User: How can a nanobody grip a mostly helical surface where nonpolar side chains lie among acids and bases? The target is S-adenosylmethionine decarboxylase proenzyme from Alteromonadaceae, possibly just one domain of it.

Target sequence: MRLVSQQASVKGKHLLINLYEAKHLTSCTYIEEQLERVVRLCGATLLDINIHSFGENQGVTGVAMLAESHISIHTWPENGFAAIDVFMCGDCDPENAVAPLEAAFEAKRIEVTCIHRGTVGNSEKALK

Starting nanobody: EVQLVESGGGLVQAGGSLRLSCVASGILVGETVMAWYRQPPGNERDWVATIYRERTYYADSVKGRFTVSRDNAKNTLYLQMNSLEPEDTATYYCWDFLSDIWGQGTLVTVSS

This is the structural model for those sequences.
């Protein structure tokens, strides 16, 4: 079996971002502001945003709905940890979210995994 | 008060080089995300490059030709632009992510 490698067309990029030893993980207002700014930096269009607090000095969870997909966040201030996913399609550049998110939350360590969603035009003819 | 002042723009021939500077006050360029954007005539602002800590990021259209850097002692952000093309003609802005403050811009014109 021989697969012809060629550039795949993808519907979107999905970044999974782990922030460690992070700060500012409890303020809905702050998190909302930073997500709105990250959306602009990535070239995306914000449709709606909802951030929910689990209580004073507790974590938050939230979703920014975009014309191009979404950004979500969930924080564990007791562990200094935030889980963020940035999913964007079209002409957006979701990698631009990485440095701003690291800086906004003052994370000392960051891990990023990129997953391509909806690969098309490179339909490998798997012989199974 | 955060203030960003760009300089170094001008007229340059295609294939030439130019270095832009952005002097900051009210923030420390080494402690924030700094970026360069450009606005071609009659178009919207486009992202060019970003720097944070030891990492740099570039738009595909400028990779290999432009380099973003900074001098923390001078609190200054730089954009070195090499192999300039007429399509690089734009007003170039520096931007601080954390304060959401823009500079006034500096015009770069690349002649054929």

Model: It has to cover the nonpolar parts while giving nearby charges a partner or leaving them in water. All structures and binding effects here are computed, not measured. Numbering runs sequentially along each chain, without an antibody scheme. Each step is compared with the template, the best design so far.

User: What does L98P do in the binder's CDR3?

Model: Predicted binding is greatly reduced. Leu98 rests against target Ala103 and Ala104 and makes a backbone hydrogen bond to target Arg37. With proline, no reliable pose emerges. Its ring restricts the backbone, which may distort this loop.

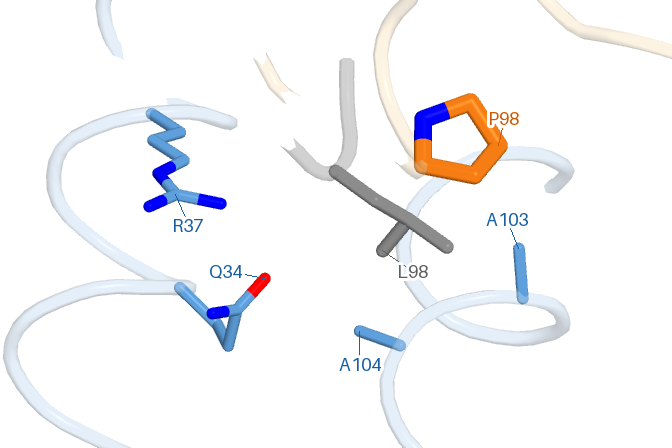
L98P near target Arg37, Ala103 and Ala104, with the old side chain gray, the new one orange and the target's residues blue. The close-ups each come from a single predicted structure, whose polar contacts are dashed; only those that persist from model to model count as bonds in the text.

User: And Y57F in CDR2 with S99P in CDR3?

Model: The pair scores below the template. Binder position 57 goes from grazing target Asn96 and Ala99 to packing on Val98, while position 99 loses its faint touch on target Arg37. The framework gains hydrogen bonds to target Asn96, but binder Leu98 loses its bond to Arg37 and its contact with Ala104. Proline may again be disturbing CDR3.

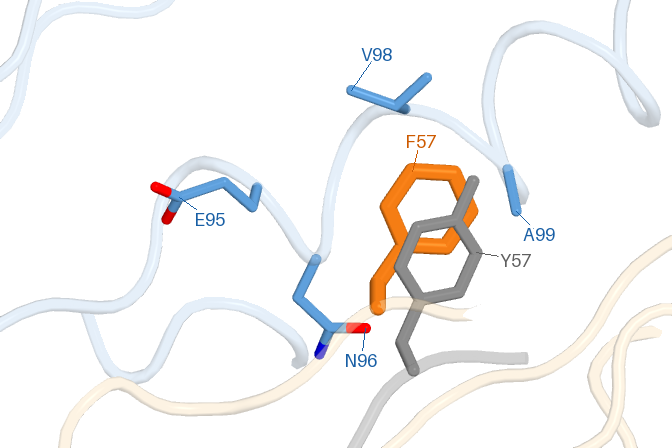
Y57F beside target Glu95, Asn96, Val98 and Ala99.

User: What about F97G, also in CDR3?

Model: It is predicted to be severely damaging. Binder Phe97 lies against target Arg37, Val38 and Pro100, with a backbone hydrogen bond to Arg37. The glycine variant has no dependable pose, probably because it removes a broad nonpolar surface and loosens the loop.

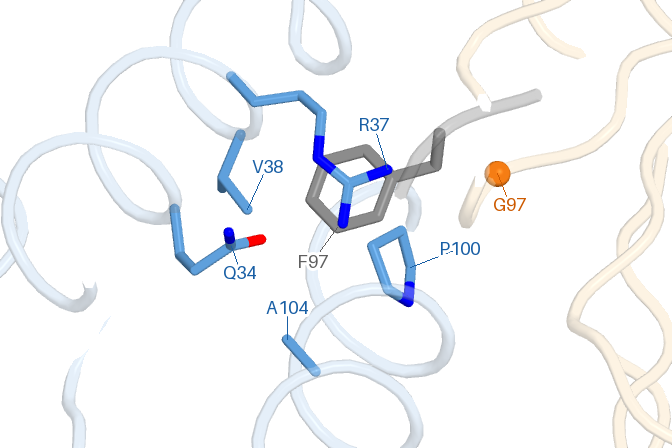
F97G with target Arg37, Val38 and Pro100.

User: How does Y52N fare in CDR2?

Model: The modelled interaction gets much weaker. Binder Tyr52 covers target Ala99, Glu102 and Ala103, and with asparagine the placement becomes uncertain. Small alanines let a flat ring lie close to the helix, and a short polar amide is probably a poor substitute.

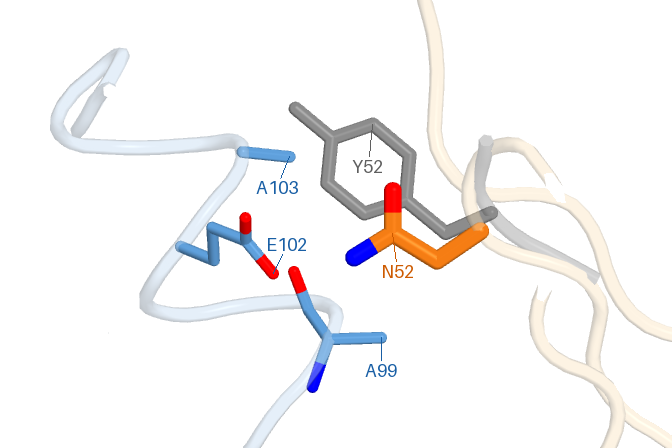
Y52N laid onto the template's pose, by target Ala99, Glu102 and Ala103.

User: Suppose Y57F is paired with S99D.

Model: Predicted binding is essentially unchanged, and the template stays. Binder Phe57, like the tyrosine, only skims the target around Asn96 and Ala99, and Asp99 brushes target Arg37 as serine does. Binder Tyr37 gains a hydrogen bond to the backbone of target Arg40, without evident benefit. Since Y57F appears in both pairs, the earlier loss points toward S99P.

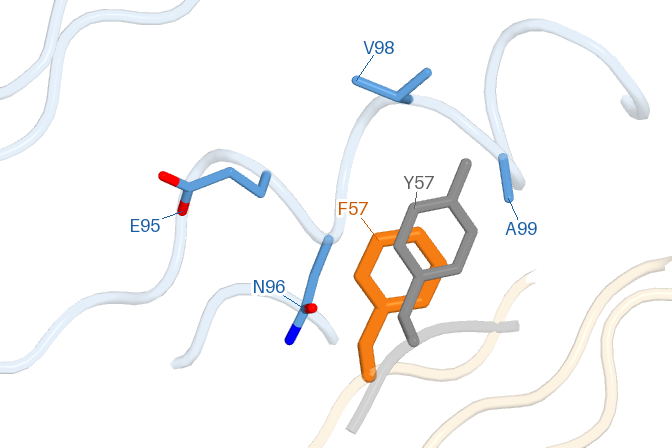
Y57F near target Glu95, Asn96, Val98 and Ala99.

User: What happens with Y57E and, in CDR3, D100L?

Model: Together they score far below the template, with no credible pose. Binder Asp100 packs on target Arg37 and forms a salt bridge with Arg40, which leucine cannot do. Glutamate at 57 also replaces a lightly touching ring with a charge near target Glu95. Either could be responsible.

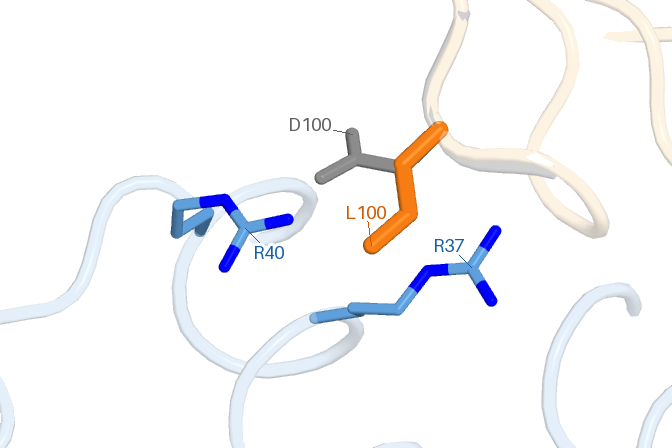
D100L placed on the template's pose, with target Arg37 and Arg40.

User: And Y52A with L98V?

Model: These mutations are predicted to diminish binding sharply, and no convincing complex forms. Both shrink binder side chains that meet target Ala103. Losing the Tyr52 ring could be enough, given Y52N, so valine's own effect is unknown.

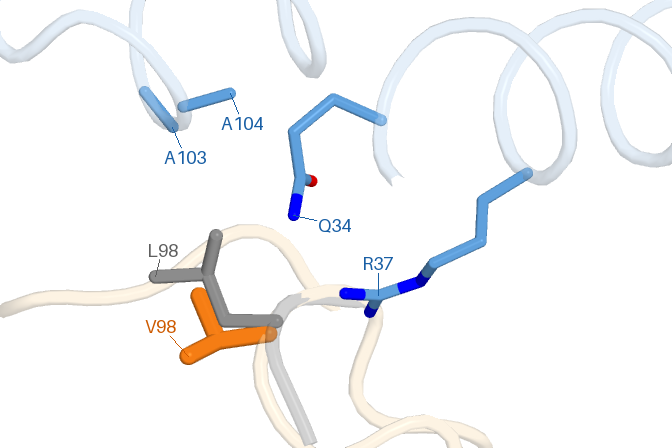
L98V overlaid on the template's pose, near target Arg37, Ala103 and Ala104.

User: What does L98F do?

Model: It is predicted to be advantageous, and becomes the template. Binder Phe98 keeps the contact with target Ala103 but gives up Ala104 and the backbone bond to Arg37. The pose shifts: in the framework, Tyr37 trades packing on target Leu41 for a hydrogen bond to Asn96, and Trp47 gains target Asp93 and Glu95. Binder Phe97 leaves target Val38, and Asp100 loses its bridge to Arg40. The gain may come from this reseating more than from the ring itself.

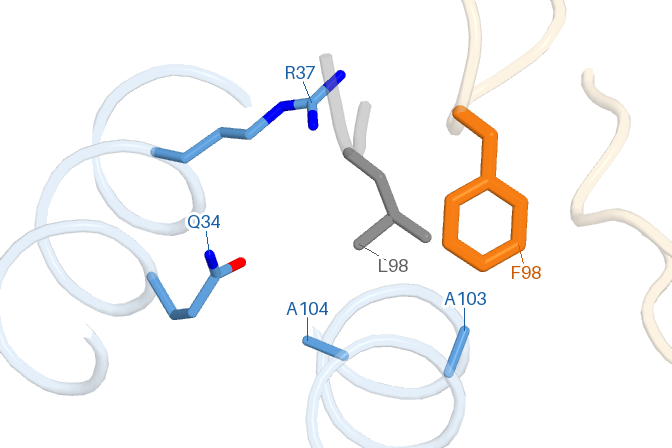
L98F alongside target Arg37, Ala103 and Ala104.

User: How about V33M in CDR1 together with Y52N?

Model: Predicted binding falls steeply, leaving no trustworthy pose. Binder Val33 and Tyr52 both sit on target Ala99. Methionine might crowd that spot, but Y52N is very damaging alone in the earlier template, so this says little about position 33.

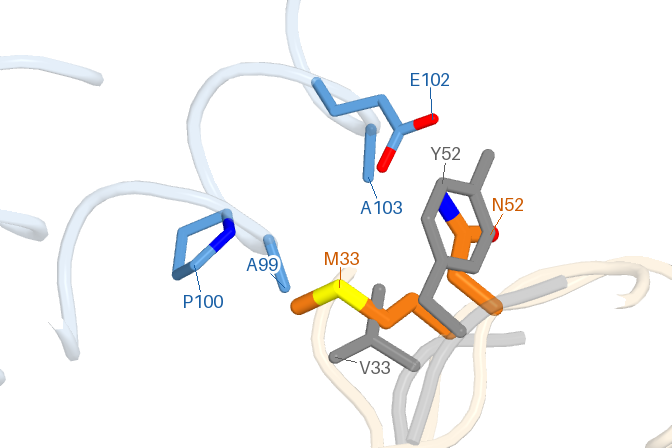
V33M and Y52N around target Ala99, Pro100, Glu102 and Ala103.

User: And D100E?

Model: The modelled interaction gets stronger, and the mutation is carried forward. In the shifted pose, binder Asp100 hardly reaches target Arg37, whereas Glu100 packs against it and forms a salt bridge. The extra methylene probably supplies the missing reach. The gain comes even though binder Arg55 loses contact with target Ile110 and binder Asp60 approaches the like-charged target Asp93.

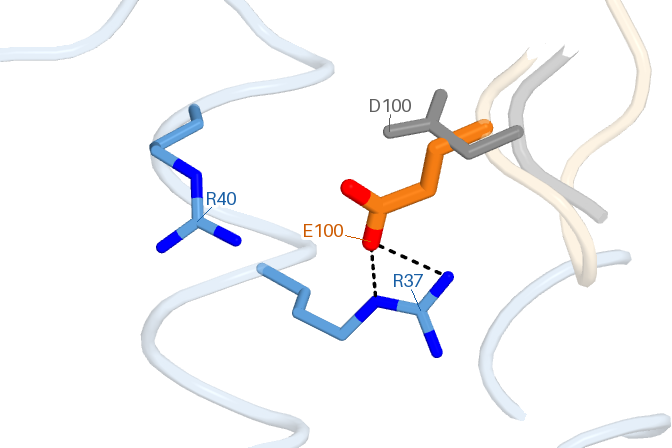
D100E with target Arg37 and Arg40.

User: What comes of Y52S with F97Y?

Model: This variant scores far below the template and cannot be placed with confidence. Serine removes the binder's ring from target Ala99 and Ala103. Tyrosine adds a hydroxyl where binder Phe97 now packs on target Arg37, Leu41 and Pro100. Burying it could be costly, but the loss of Tyr52 may suffice.

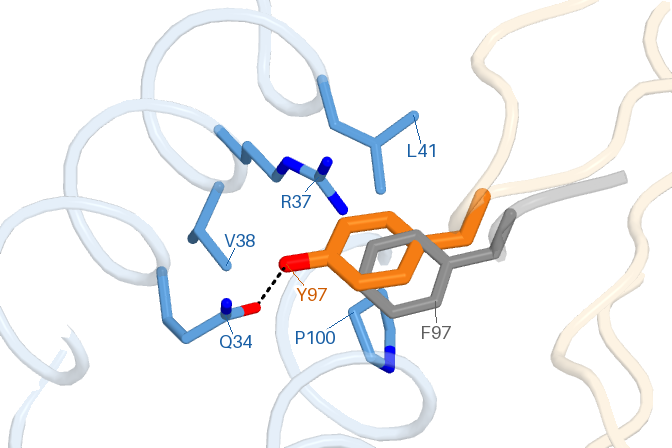
F97Y among target Arg37, Val38, Leu41 and Pro100.

User: What about T50R in CDR2 with F97W?

Model: The combination is predicted to be highly damaging, with no reliable pose. Binder Thr50 just touches target Asn96 and Ala99, and arginine brings much more bulk plus a charge. Tryptophan may likewise overfill the space Phe97 occupies by target Leu41 and Pro100. Their effects cannot be separated.

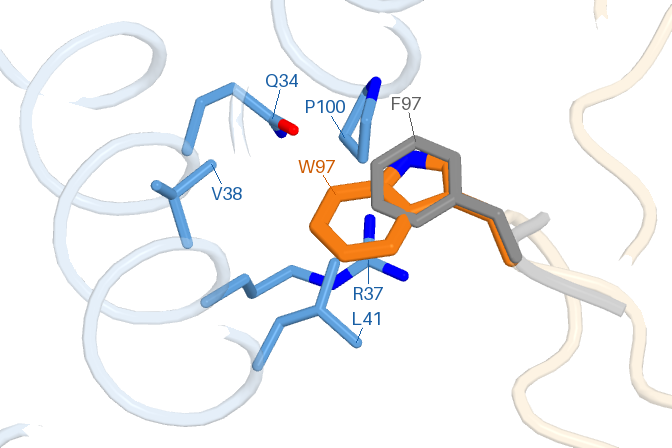
F97W next to target Arg37, Val38, Leu41 and Pro100.

User: And V33T with R53V in CDR2?

Model: Predicted binding is heavily reduced, and the pose becomes uncertain. Binder Arg53 forms a salt bridge with target Glu102 and a hydrogen bond to the backbone of Ala107; valine's side chain can make neither. Threonine at 33 also puts a hydroxyl where valine meets target Ala99. Both are plausible costs.

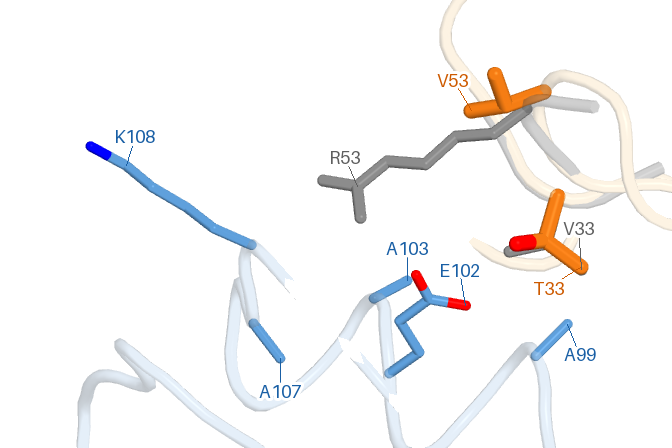
V33T and R53V set onto the template's pose, near target Ala99, Glu102 and Ala107.

User: How do R55Y and Y57F, both in CDR2, turn out?

Model: They are predicted to diminish binding greatly, and no dependable pose remains. Binder Arg55 provides another salt bridge to target Glu102, while Tyr57 now packs on target Val98 and Ala99. The lost charge is the likelier cause, since Y57F is tolerated alongside S99D, albeit in an earlier template.

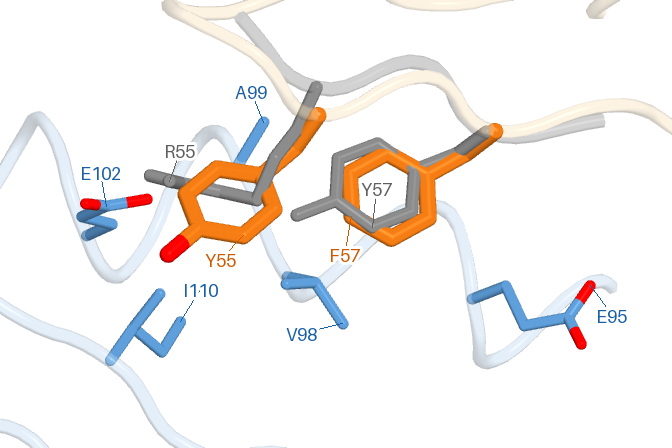
R55Y and Y57F with target Val98, Ala99, Glu102 and Ile110.

User: What does Y52R do?

Model: The modelled interaction gets far weaker, without a credible pose. Arginine could in principle pair with target Glu102, but binder Arg53 and Arg55 already do. Like asparagine, it lacks the aromatic face that Tyr52 lays over target Ala99 and Ala103, which seems to be what matters.

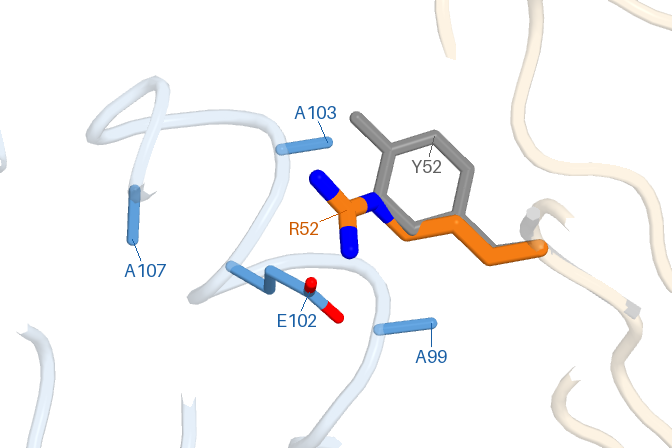
Y52R laid onto the template's pose, beside target Ala99, Glu102 and Ala103.

User: And E100R?

Model: It scores far below the template. Binder Glu100 pairs with target Arg37, and the arginine variant finds no convincing placement. Reversing the charge removes that bridge and probably adds repulsion from target Arg37 and Arg40.

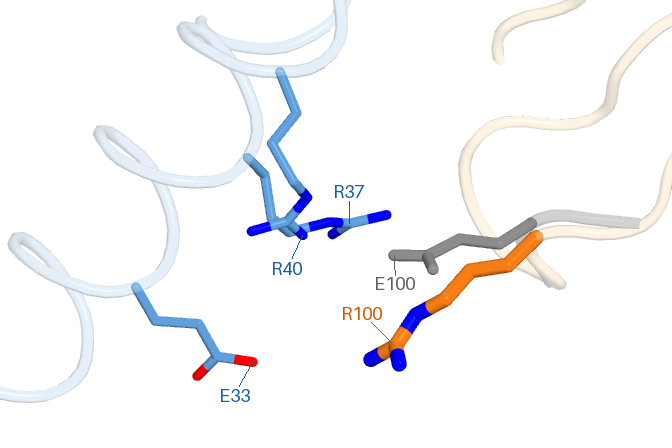
E100R superimposed on the template's pose, with target Glu33, Arg37 and Arg40.

User: What about R53Y?

Model: Predicted binding is greatly reduced. Binder Arg53 links to target Glu102 and the Ala107 backbone, while Tyr53 holds no consistent contact with the target. This single mutation suggests that the position needs arginine's charge and reach, which would also fit the result with valine.

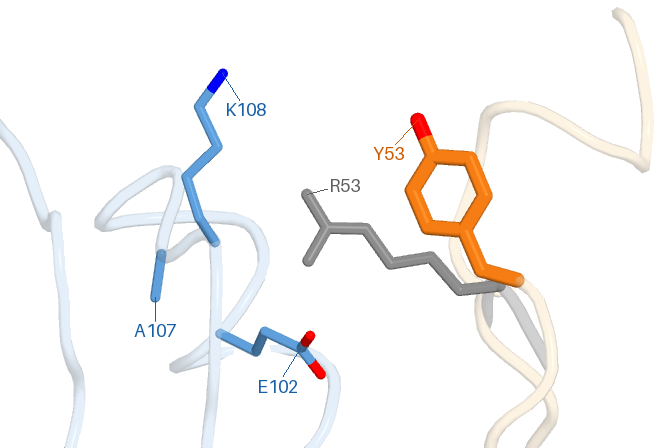
R53Y by target Glu102, Ala107 and Lys108.

User: And A59R in CDR2 with F98K?

Model: The pair is predicted to boost binding and becomes the template. Binder Ala59 only grazes target Asp93, but Arg59 packs on it and forms a salt bridge, and the close approach of binder Asp60 to Asp93 disappears. Lys98 loses phenylalanine's contact with target Ala103 and makes no lasting one of its own. The contacts point to Arg59 as the source of the gain, though neither mutation is tested alone.

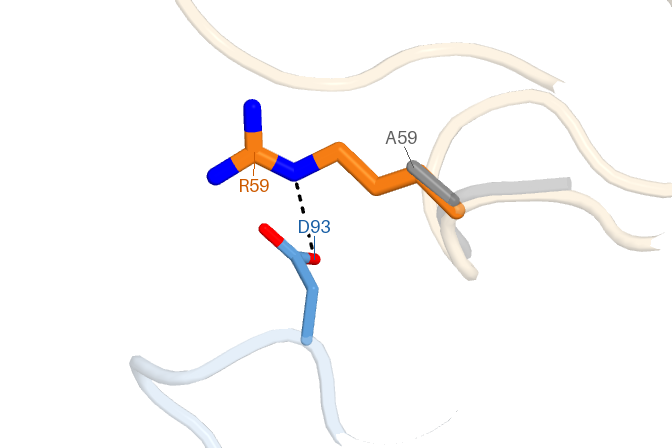
A59R with target Asp93.

User: Which design is best overall?

Model: The one carrying A59R, L98K (by way of phenylalanine) and D100E. It scores far above the start and has a confidently predicted interface, though whether it really binds is unknown.

Final nanobody: EVQLVESGGGLVQAGGSLRLSCVASGILVGETVMAWYRQPPGNERDWVATIYRERTYYRDSVKGRFTVSRDNAKNTLYLQMNSLEPEDTATYYCWDFKSEIWGQGTLVTVSS

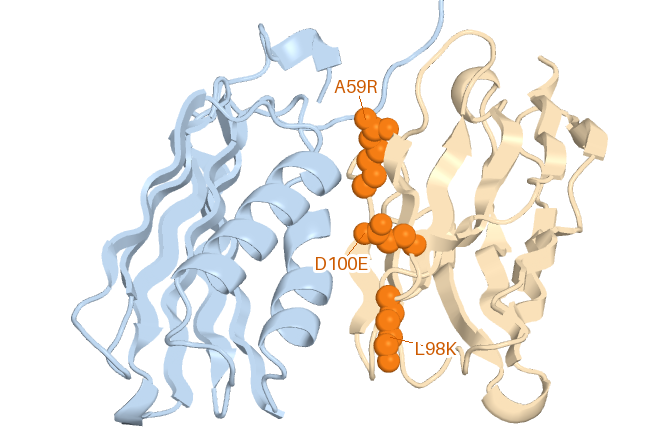
The whole final complex, with the target pale blue, the binder pale orange and side chains that differ from the start as orange spheres.

User: So what does this target want from a binder?

Model: The predictions favor two aromatic anchors surrounded by matched charges. Binder Tyr52 covers target Ala99 and Ala103, and Phe97 packs on target Arg37, Leu41 and Pro100. Every variant replacing either scores far lower, though several carry another mutation too. Binder Val33 and Trp95 add nonpolar contact, while framework Tyr37 and Trp47 hydrogen-bond to target Asn96.

Around this core, the predictions favor arginine at binder 53, and probably at 55, facing target Glu102, and probably at 59, facing target Asp93. At binder 100, glutamate suits target Arg37 better than aspartate in the shifted pose. Position 98 seems more permissive, since phenylalanine and lysine both appear in improved designs.

They disfavor proline at binder 98 and probably 99, losing the ring at 52 or 97, removing the positive charges beside target Glu102, and placing a positive charge opposite target Arg37.